# Designing a minibinder against a YecA family protein

The target is a YecA family protein from Croceibacterium xixiisoli, possibly a single domain of it.

Target sequence: MRIESDDSADLDFVLSALMTGAISLGEMRLWCDHAIAVLDDPPEWLLELADFDGPAAEAYTVVGFAPHGYNGSKAALAGIAVERGRVIDETFQSREAALEALRRHPDVAARFWTAFPFA

Starting binder sequence: MTRKERRKLRELEKLYNGLVGYLRFLYSLLVNEGEFPPEATIQAAIDATKKAIVEARRIIDAM

Predicted starting complex, target first:
Amino acid sequence: MRIESDDSADLDFVLSALMTGAISLGEMRLWCDHAIAVLDDPPEWLLELADFDGPAAEAYTVVGFAPHGYNGSKAALAGIAVERGRVIDETFQSREAALEALRRHPDVAARFWTAFPFA
Amino acid sequence: MTRKERRKLRELEKLYNGLVGYLRFLYSLLVNEGEFPPEATIQAAIDATKKAIVEARRIIDAM
Repeated sequence: MRIESDDSADLDFVLSALMTGAISLGEMRLWCDHAIAVLDDPPEWLLELADFDGPAAEAYTVVGFAPHGYNGSKAALAGIAVERGRVIDETFQSREAALEALRRHPDVAARFWTAFPFA
Repeated sequence: MTRKERRKLRELEKLYNGLVGYLRFLYSLLVNEGEFPPEATIQAAIDATKKAIVEARRIIDAM
């Protein structure tokens, strides 16, 4: 699991999914619970994130470093949100464009369901 | 530095780093494939976040 400050691609994907609306806060917390269960020494920020109840952008403050390593489509993640019947922020992208981006990036869908099989 | 001041500094550093993470997310939206959202909207959020980062840095440096 890649959640370290110098190797954070899995965390970057999770927070990107939260920010685009592809997952809920509750689903992010379920991901945290799974991570805590499989890690030998879960970092303190992960324990805090598992109880986080605030605006999605403030999750970055809980983490306390800037995640990196997910370079895939954010629009495709918003497309997953639309397919899941979730609300997206249409000031950043339309429902139609998000769904089109998802069609062009099936690898994002595959990664999503691997990370969030419970969603 | 006192214990109270050290705790305040750690919280400000978390805020600073969180703003940088959010800024990085905003920049990634500018290069996103698919719809190119209204650039002015993303840029306004970037500018506001940059101002917050500068202010956070100023407060940290003053401690």

All structures and effects on binding described here are predicted by computation, and none has been measured.

## Ile42 to Arg

What happens when Ile42, in the binder's second helix, becomes Arg? The result is a predicted loss against the reference, the best design so far, which here is the starting sequence. Ile42 rests against the target's Phe92, whereas the variant cannot be placed on the target with confidence. A long, charged side chain is probably a poor substitute for a branched hydrocarbon beside this ring.

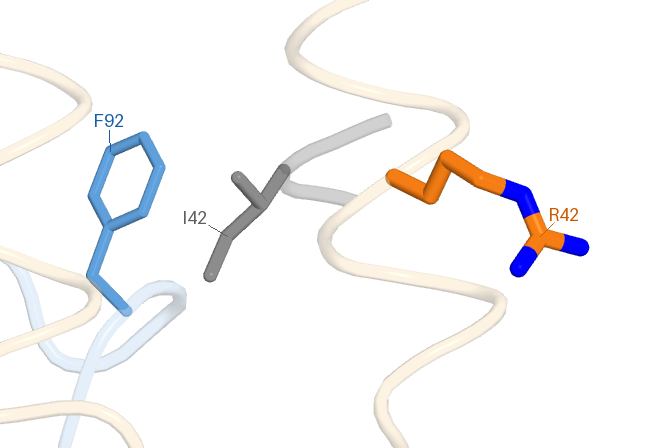
Ile42 to Arg beside the target's Phe92, overlaid on the earlier pose, with the old side chain gray, the new one orange and the target blue. These views use one predicted model apiece and draw its polar contacts as dashes; a bond that most other predictions lack is treated as absent in the text.

## Glu39 to Arg

How does Glu39 to Arg, in the same helix, fare? This variant is less likely to bind, by the model. Glu39 has no lasting contact with the target, yet reversing its charge leaves the binding mode uncertain. The contacts do not explain the loss.

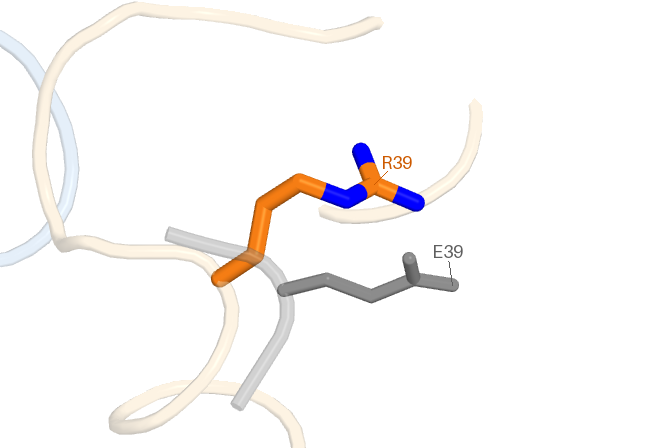
Glu39 to Arg overlaid on the earlier pose, with no target residue near enough to show.

## Asn17 to Leu

In the binder's first helix, what does Asn17 to Leu do? It is predicted to destabilize the complex. Asn17 lies against Gly64, in a target loop, and hydrogen bonds to its backbone. Leu is similar in size but has no polar group for that bond, which may be why no reliable arrangement emerges.

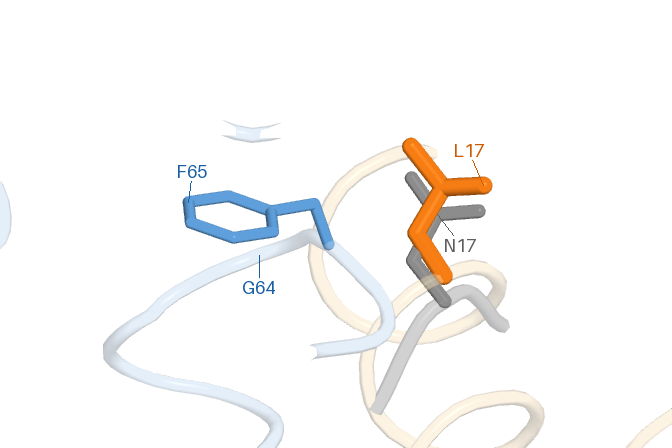
Asn17 to Leu, with the target's Gly64 and Phe65.

## Asn17 to His

And if Asn17 becomes His? The model makes this variant less likely to bind, and gives it no dependable placement. His can form hydrogen bonds, but its ring holds the polar atoms differently from an amide. Polarity alone seems insufficient to replace the bond to the target's Gly64.

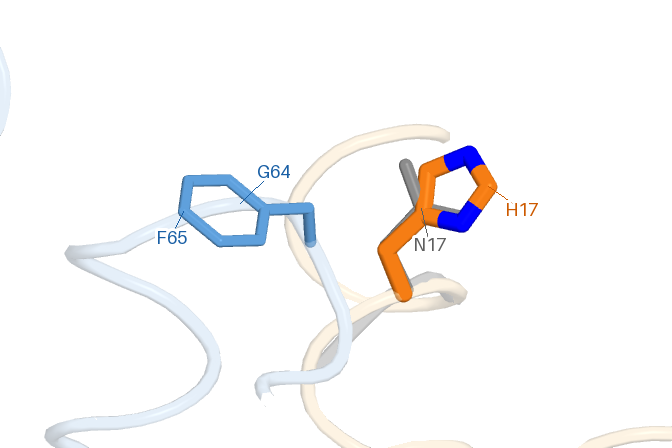
Asn17 to His overlaid on the earlier pose, near the target's Gly64 and Phe65.

## Phe25 to Gly

What follows from Phe25 to Gly, further along the first helix? A predicted loss follows. The binder's ring sits against the target's Met19 and Lys74, and without it the docking is uncertain. Gly removes that packing surface and also tends to loosen helices, so either effect could contribute.

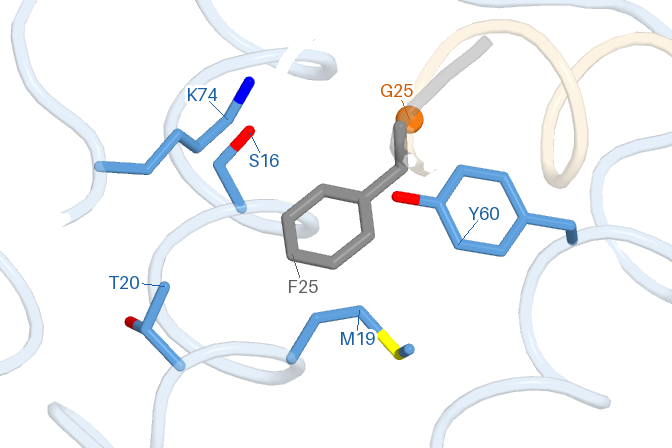
Phe25 to Gly, with the target's Ser16, Met19, Thr20, Tyr60 and Lys74.

## Asn17 to Thr

How does the binder respond to Asn17 to Thr? This replacement is predicted to destabilize the complex, and no convincing binding mode is found. The shorter, branched Thr may be unable to reach the backbone of the target's Gly64. Taken with Leu and His, it suggests that the site needs the particular reach and geometry of Asn.

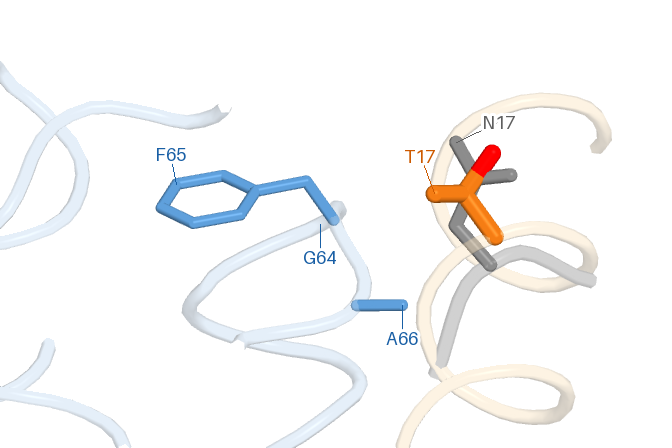
Asn17 to Thr, with the target's Gly64, Phe65 and Ala66.

## Asn32 to Arg

In the loop between the binder's helices, what is the effect of Asn32 to Arg? Predicted binding is about the same. Asn32 touches the target's Lys74 and hydrogen bonds to its backbone, while Arg holds no stable contact. Elsewhere, the binder's Leu26 meets the target's Phe92 and its Thr41 meets Thr91, perhaps compensating. The starting design remains the reference.

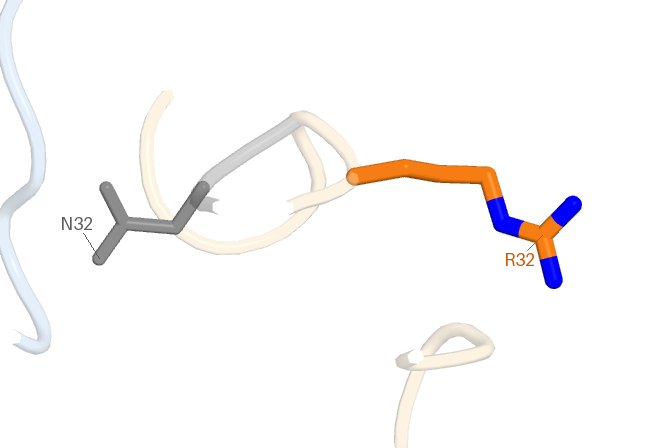
Asn32 to Arg, with the old binder overlaid on the new pose and no target residue near enough to show.

## Lys14 to Leu

What about Lys14 to Leu, in the first helix? By the model, the binder becomes less likely to bind. Lys14 forms a salt bridge with the target's Glu48, which uncharged Leu cannot do. The variant has no trustworthy position on the target, suggesting that this charge pair helps to locate the helix.

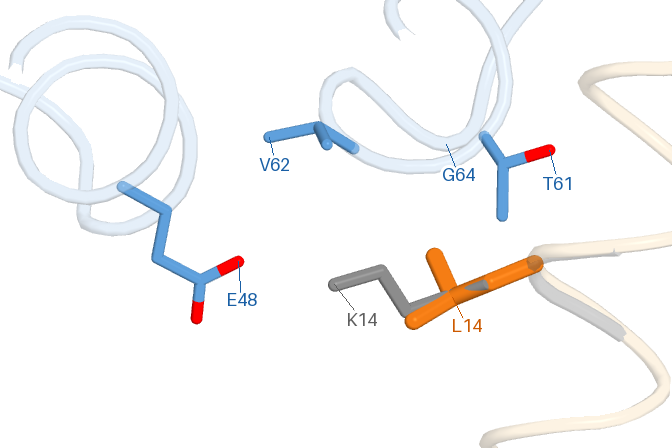
Lys14 to Leu overlaid on the earlier pose, near the target's Glu48, Thr61, Val62 and Gly64.

## Pro37 to Asn

What comes of Pro37 to Asn, in the binder's loop? It brings a predicted gain. Pro37 simply leans on the target's Phe92, whereas Asn37 forms a hydrogen bond with that residue, backbone to backbone. Proline has no backbone NH and restricts the shape of the chain, so replacing it plausibly allows this pairing. The variant becomes the reference.

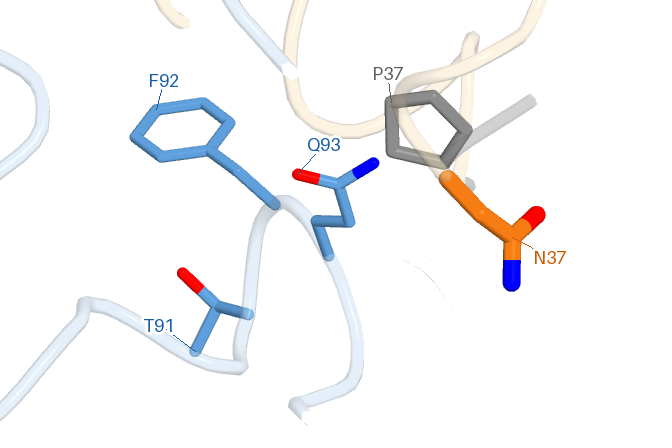
Pro37 to Asn, with the target's Thr91, Phe92 and Gln93.

## Glu35 to Asp

What does Glu35 to Asp do in the same loop? The model sees essentially no change in the likelihood of binding. In the new reference, Glu35 forms a salt bridge with the target's Arg104, hydrogen bonds with Ser73, His105 and, through backbone, Gln93, and touches Ala75. The shorter Asp only grazes Ala75, Gln93 and Ala97. However, the binder's Glu33 now pairs with Arg104, which may cover the loss. Glu35 is kept.

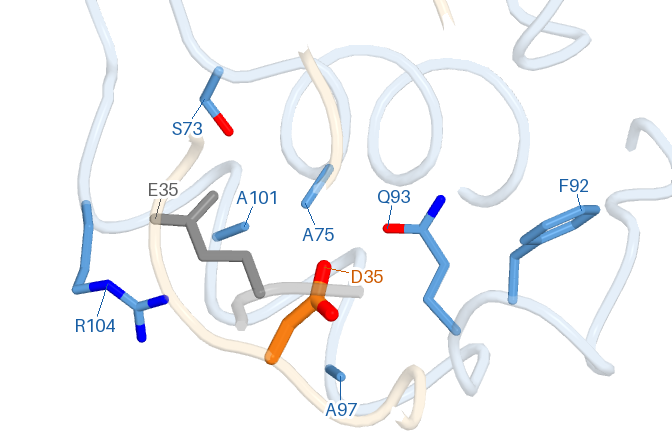
Glu35 to Asp, with target residues including Ser73, Ala75, Gln93 and Arg104.

## Gly18 to Asp

How does Gly18 to Asp, in the first helix, turn out? It is predicted to destabilize the complex severely. Gly18 just brushes the target's Tyr60 and Thr61, and with Asp the model cannot settle on a binding mode. There may be little room for a side chain here, and the target's nearby Glu58 could repel an acid. A residue with almost no contact can still matter.

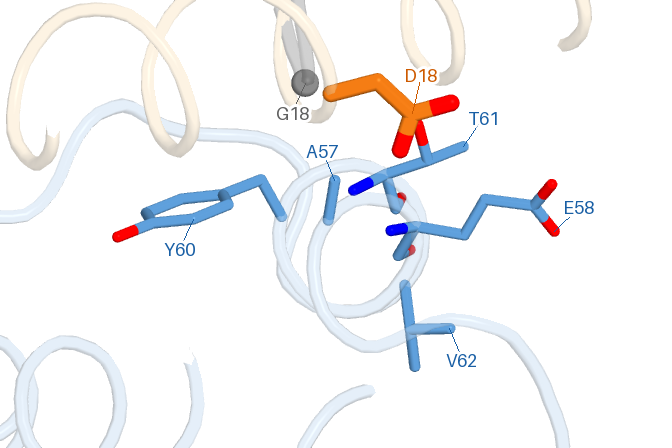
Gly18 to Asp overlaid on the earlier pose, near the target's Ala57, Glu58, Tyr60, Thr61 and Val62.

## Ser28 to Gly

What happens with Ser28 to Gly, late in the first helix? The complex is predicted to be about as stable as before. Ser28 lies against the target's Lys74 and hydrogen bonds to it, while Gly scarcely reaches it. New contacts may offset this: the binder's Val20 meets the target's Ala66, Phe36 meets Ala97, and Asn32 bonds to the backbone of Gly72. Ser28 stays.

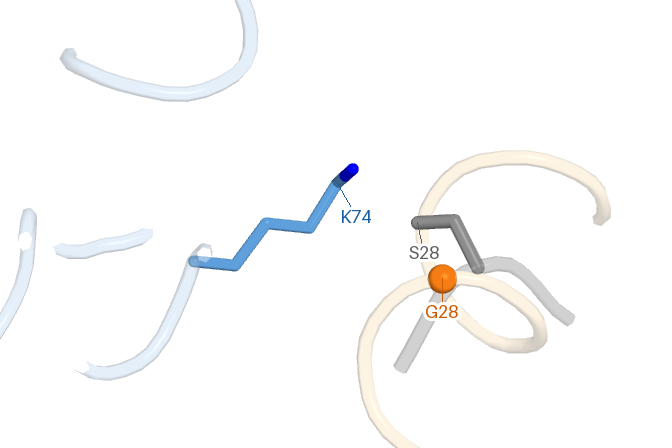
Ser28 to Gly, beside the target's Lys74.

## Asn32 to Glu

Back in the binder's loop, how does Asn32 to Glu fare? This variant is far more likely to bind, by the model. In the current reference, Asn32 only skims the target's Gly72, Ser73 and Lys74. Glu32 settles against Ser73 and Lys74, hydrogen bonding to Ser73 and to the backbone of Lys74 and Ala75.

A carboxylate is a good acceptor for backbone NH groups, and the extra length of Glu probably brings it within reach of them. The replacement is carried forward alongside Asn37.

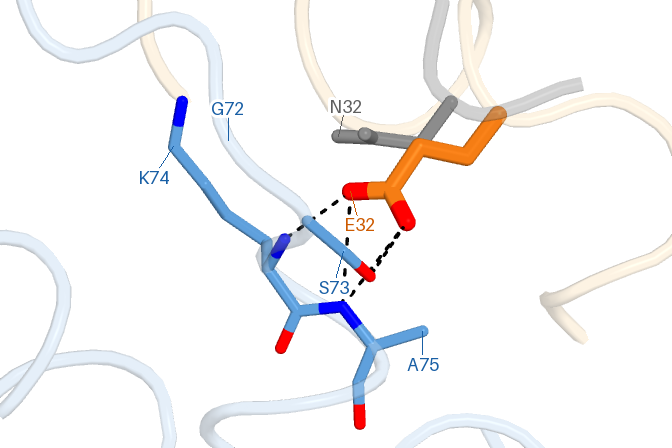
Asn32 to Glu, with the target's Gly72, Ser73, Lys74 and Ala75.

## Asn37 to Ala

What if the binder's Asn37 becomes Ala? The outcome is a predicted loss. Ala retains the backbone hydrogen bond with the target's Phe92, so that bond seems to be only part of the value of Asn. The Asn side chain may help to shape the loop. Further away, the binder's Lys14 loses a hydrogen bond to the backbone of the target's Val62, although the contacts do not show why.

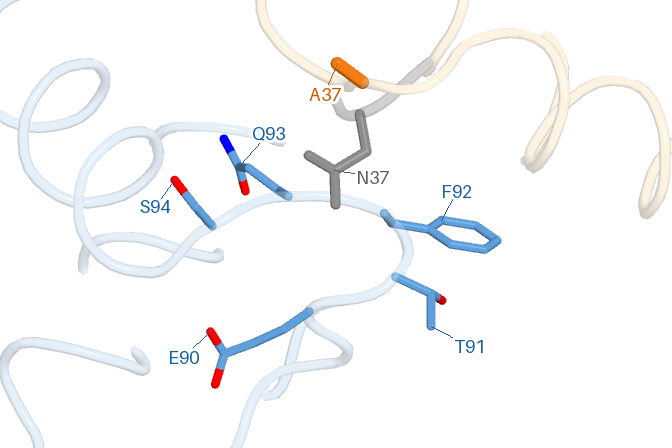
Asn37 to Ala, with the target's Glu90 through Ser94.

## Glu32 to Tyr

What is the effect of Glu32 to Tyr in the binder's loop? A large loss is predicted. Tyr hydrogen bonds to the backbone of the target's Asn71 and lies against Gly72, Ser73 and His105, but gives up the bonds Glu makes to Ser73, Lys74 and Ala75. The bulky ring finds contacts of its own, and these appear to be worth much less.

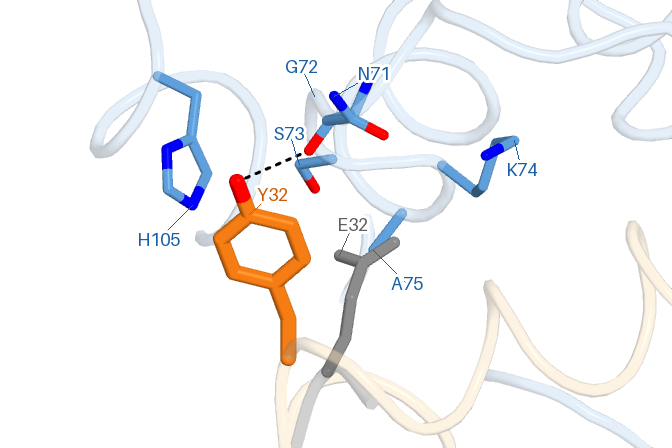
Glu32 to Tyr, with the target's Asn71 through Ala75 and His105.

## Glu32 to Met

And Glu32 to Met? It is predicted to destabilize the complex greatly. Met has a similar reach and rests on the target's Lys74 and Ala75, but makes no hydrogen bonds there. The binder's Phe36 also loses touch with Lys74. Since neither Asn, Arg, Tyr nor Met reproduces the bonding of Glu, the advantage probably lies in a carboxylate held at the right distance.

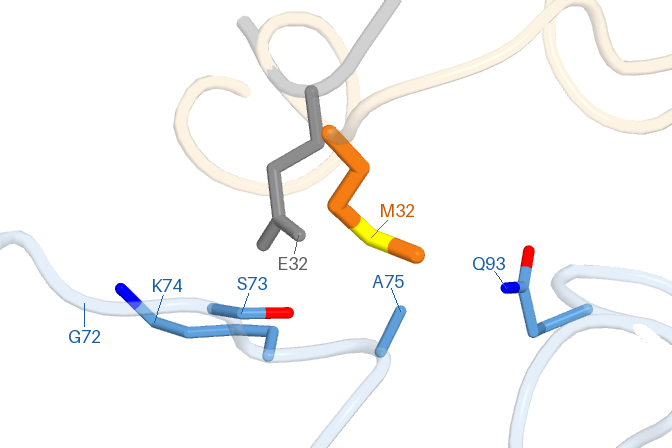
Glu32 to Met, with the target's Gly72 through Ala75 and Gln93.

## Glu35 to Ser

How does Glu35 to Ser, also in the loop, compare? It is roughly neutral for predicted binding. Glu35 here touches the target's Ala75 and forms a salt bridge with Arg104, while Ser has only a backbone hydrogen bond with Gln93. The binder's Glu32 shifts its packing from the target's Lys74 to Ala75. With Asp and Ser both tolerated, the salt bridge from position 35 looks dispensable. The reference is unchanged.

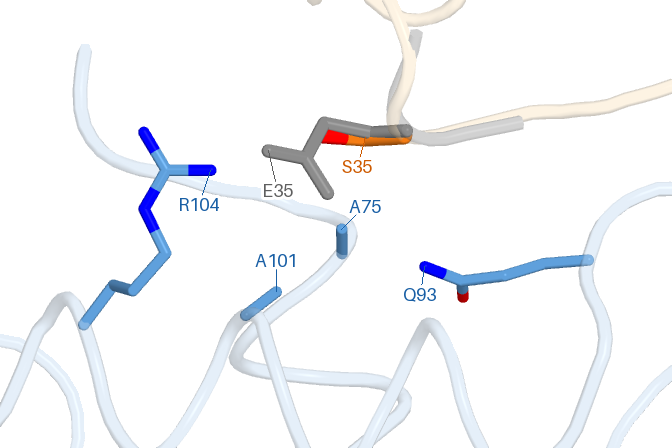
Glu35 to Ser, with the target's Ala75, Gln93, Ala101 and Arg104.

## Thr41 to Val

In the second helix, what does Thr41 to Val do? It is predicted to stabilize the complex. Thr41 contacts the target's Thr91 and Phe92, while Val contacts only Phe92 and the binder's neighboring Ala40 now lies against both. Val keeps the branched shape but trades a hydroxyl for a methyl, which probably suits the aromatic ring better.

The binder's Lys51 also gains a salt bridge with the target's Glu58, and its Arg24 loses a hydrogen bond to the backbone of Pro67, so the benefit may not be purely local. This variant becomes the reference.

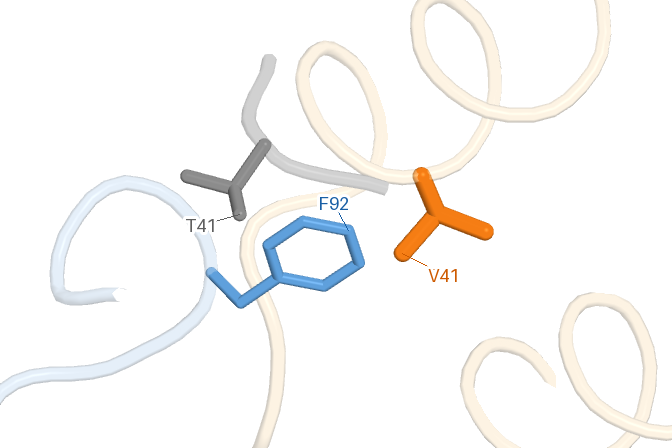
Thr41 to Val beside the target's Phe92, with the old binder overlaid on the new pose.

## Arg24 to Thr

What results from Arg24 to Thr, in the first helix? The variant is about as likely to bind as the reference, by the model. By this stage Arg24 makes only glancing contact with the target's Ala66, Pro67 and His68, and Thr just grazes Ala66. There seems to be little to lose, and Arg24 is retained.

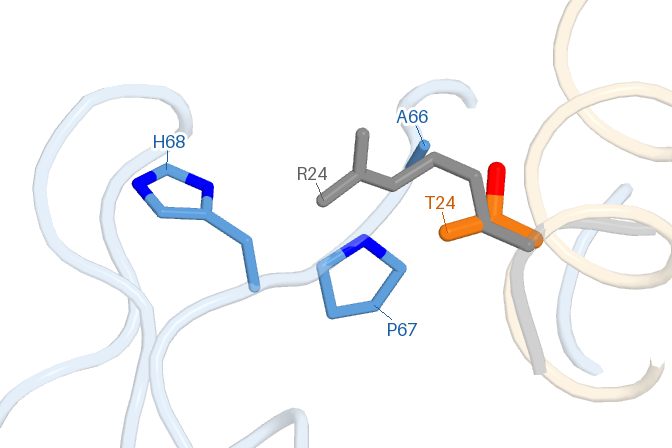
Arg24 to Thr, with the target's Ala66, Pro67 and His68.

## The final design

The best design combines Pro37 to Asn, Asn32 to Glu and Thr41 to Val. By the model, it is far more likely to bind than the starting sequence, and its interface is predicted with confidence.

Final binder sequence: MTRKERRKLRELEKLYNGLVGYLRFLYSLLVEEGEFNPEAVIQAAIDATKKAIVEARRIIDAM

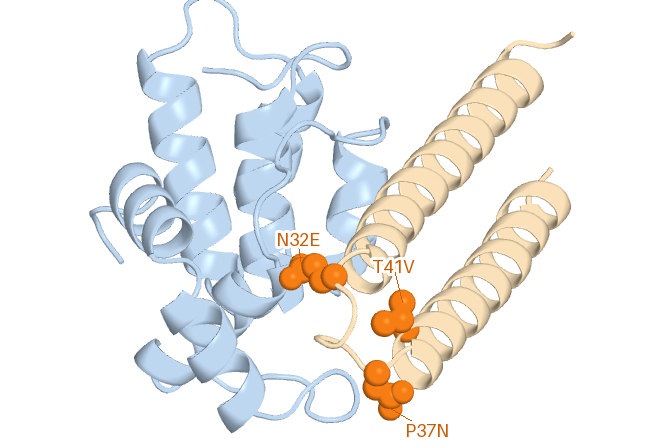
The final complex, with the target pale blue, the binder pale orange and the side chains that differ from the start as orange spheres.

## What this target wants from a binder

In the binder's loop, the predictions most strongly favor Glu at position 32, where it hydrogen bonds to the target's Ser73 and the backbone of Lys74 and Ala75. They prefer Asn to Pro or Ala at position 37, which in the final design bonds to the backbone of the target's Thr91 and Phe92. Beside the Phe92 ring, they favor branched, nonpolar side chains, Val41 and Ile42.

Along the first helix, the predictions favor Lys14 opposite the target's Glu48, Asn17 against Gly64, Gly at position 18, and the ring of Phe25 against Met19 and Lys74. The binder's Tyr22, Leu29 and Phe36 also pack at the interface, though no trial tests them. Positions 24, 28 and 35 tolerate the smaller residues tried.

The predictions argue against Tyr or Met at position 32, Asp at 18, and Arg at 39 or 42. They also disfavor giving up the charge at position 14, the amide at 17 or the ring at 25.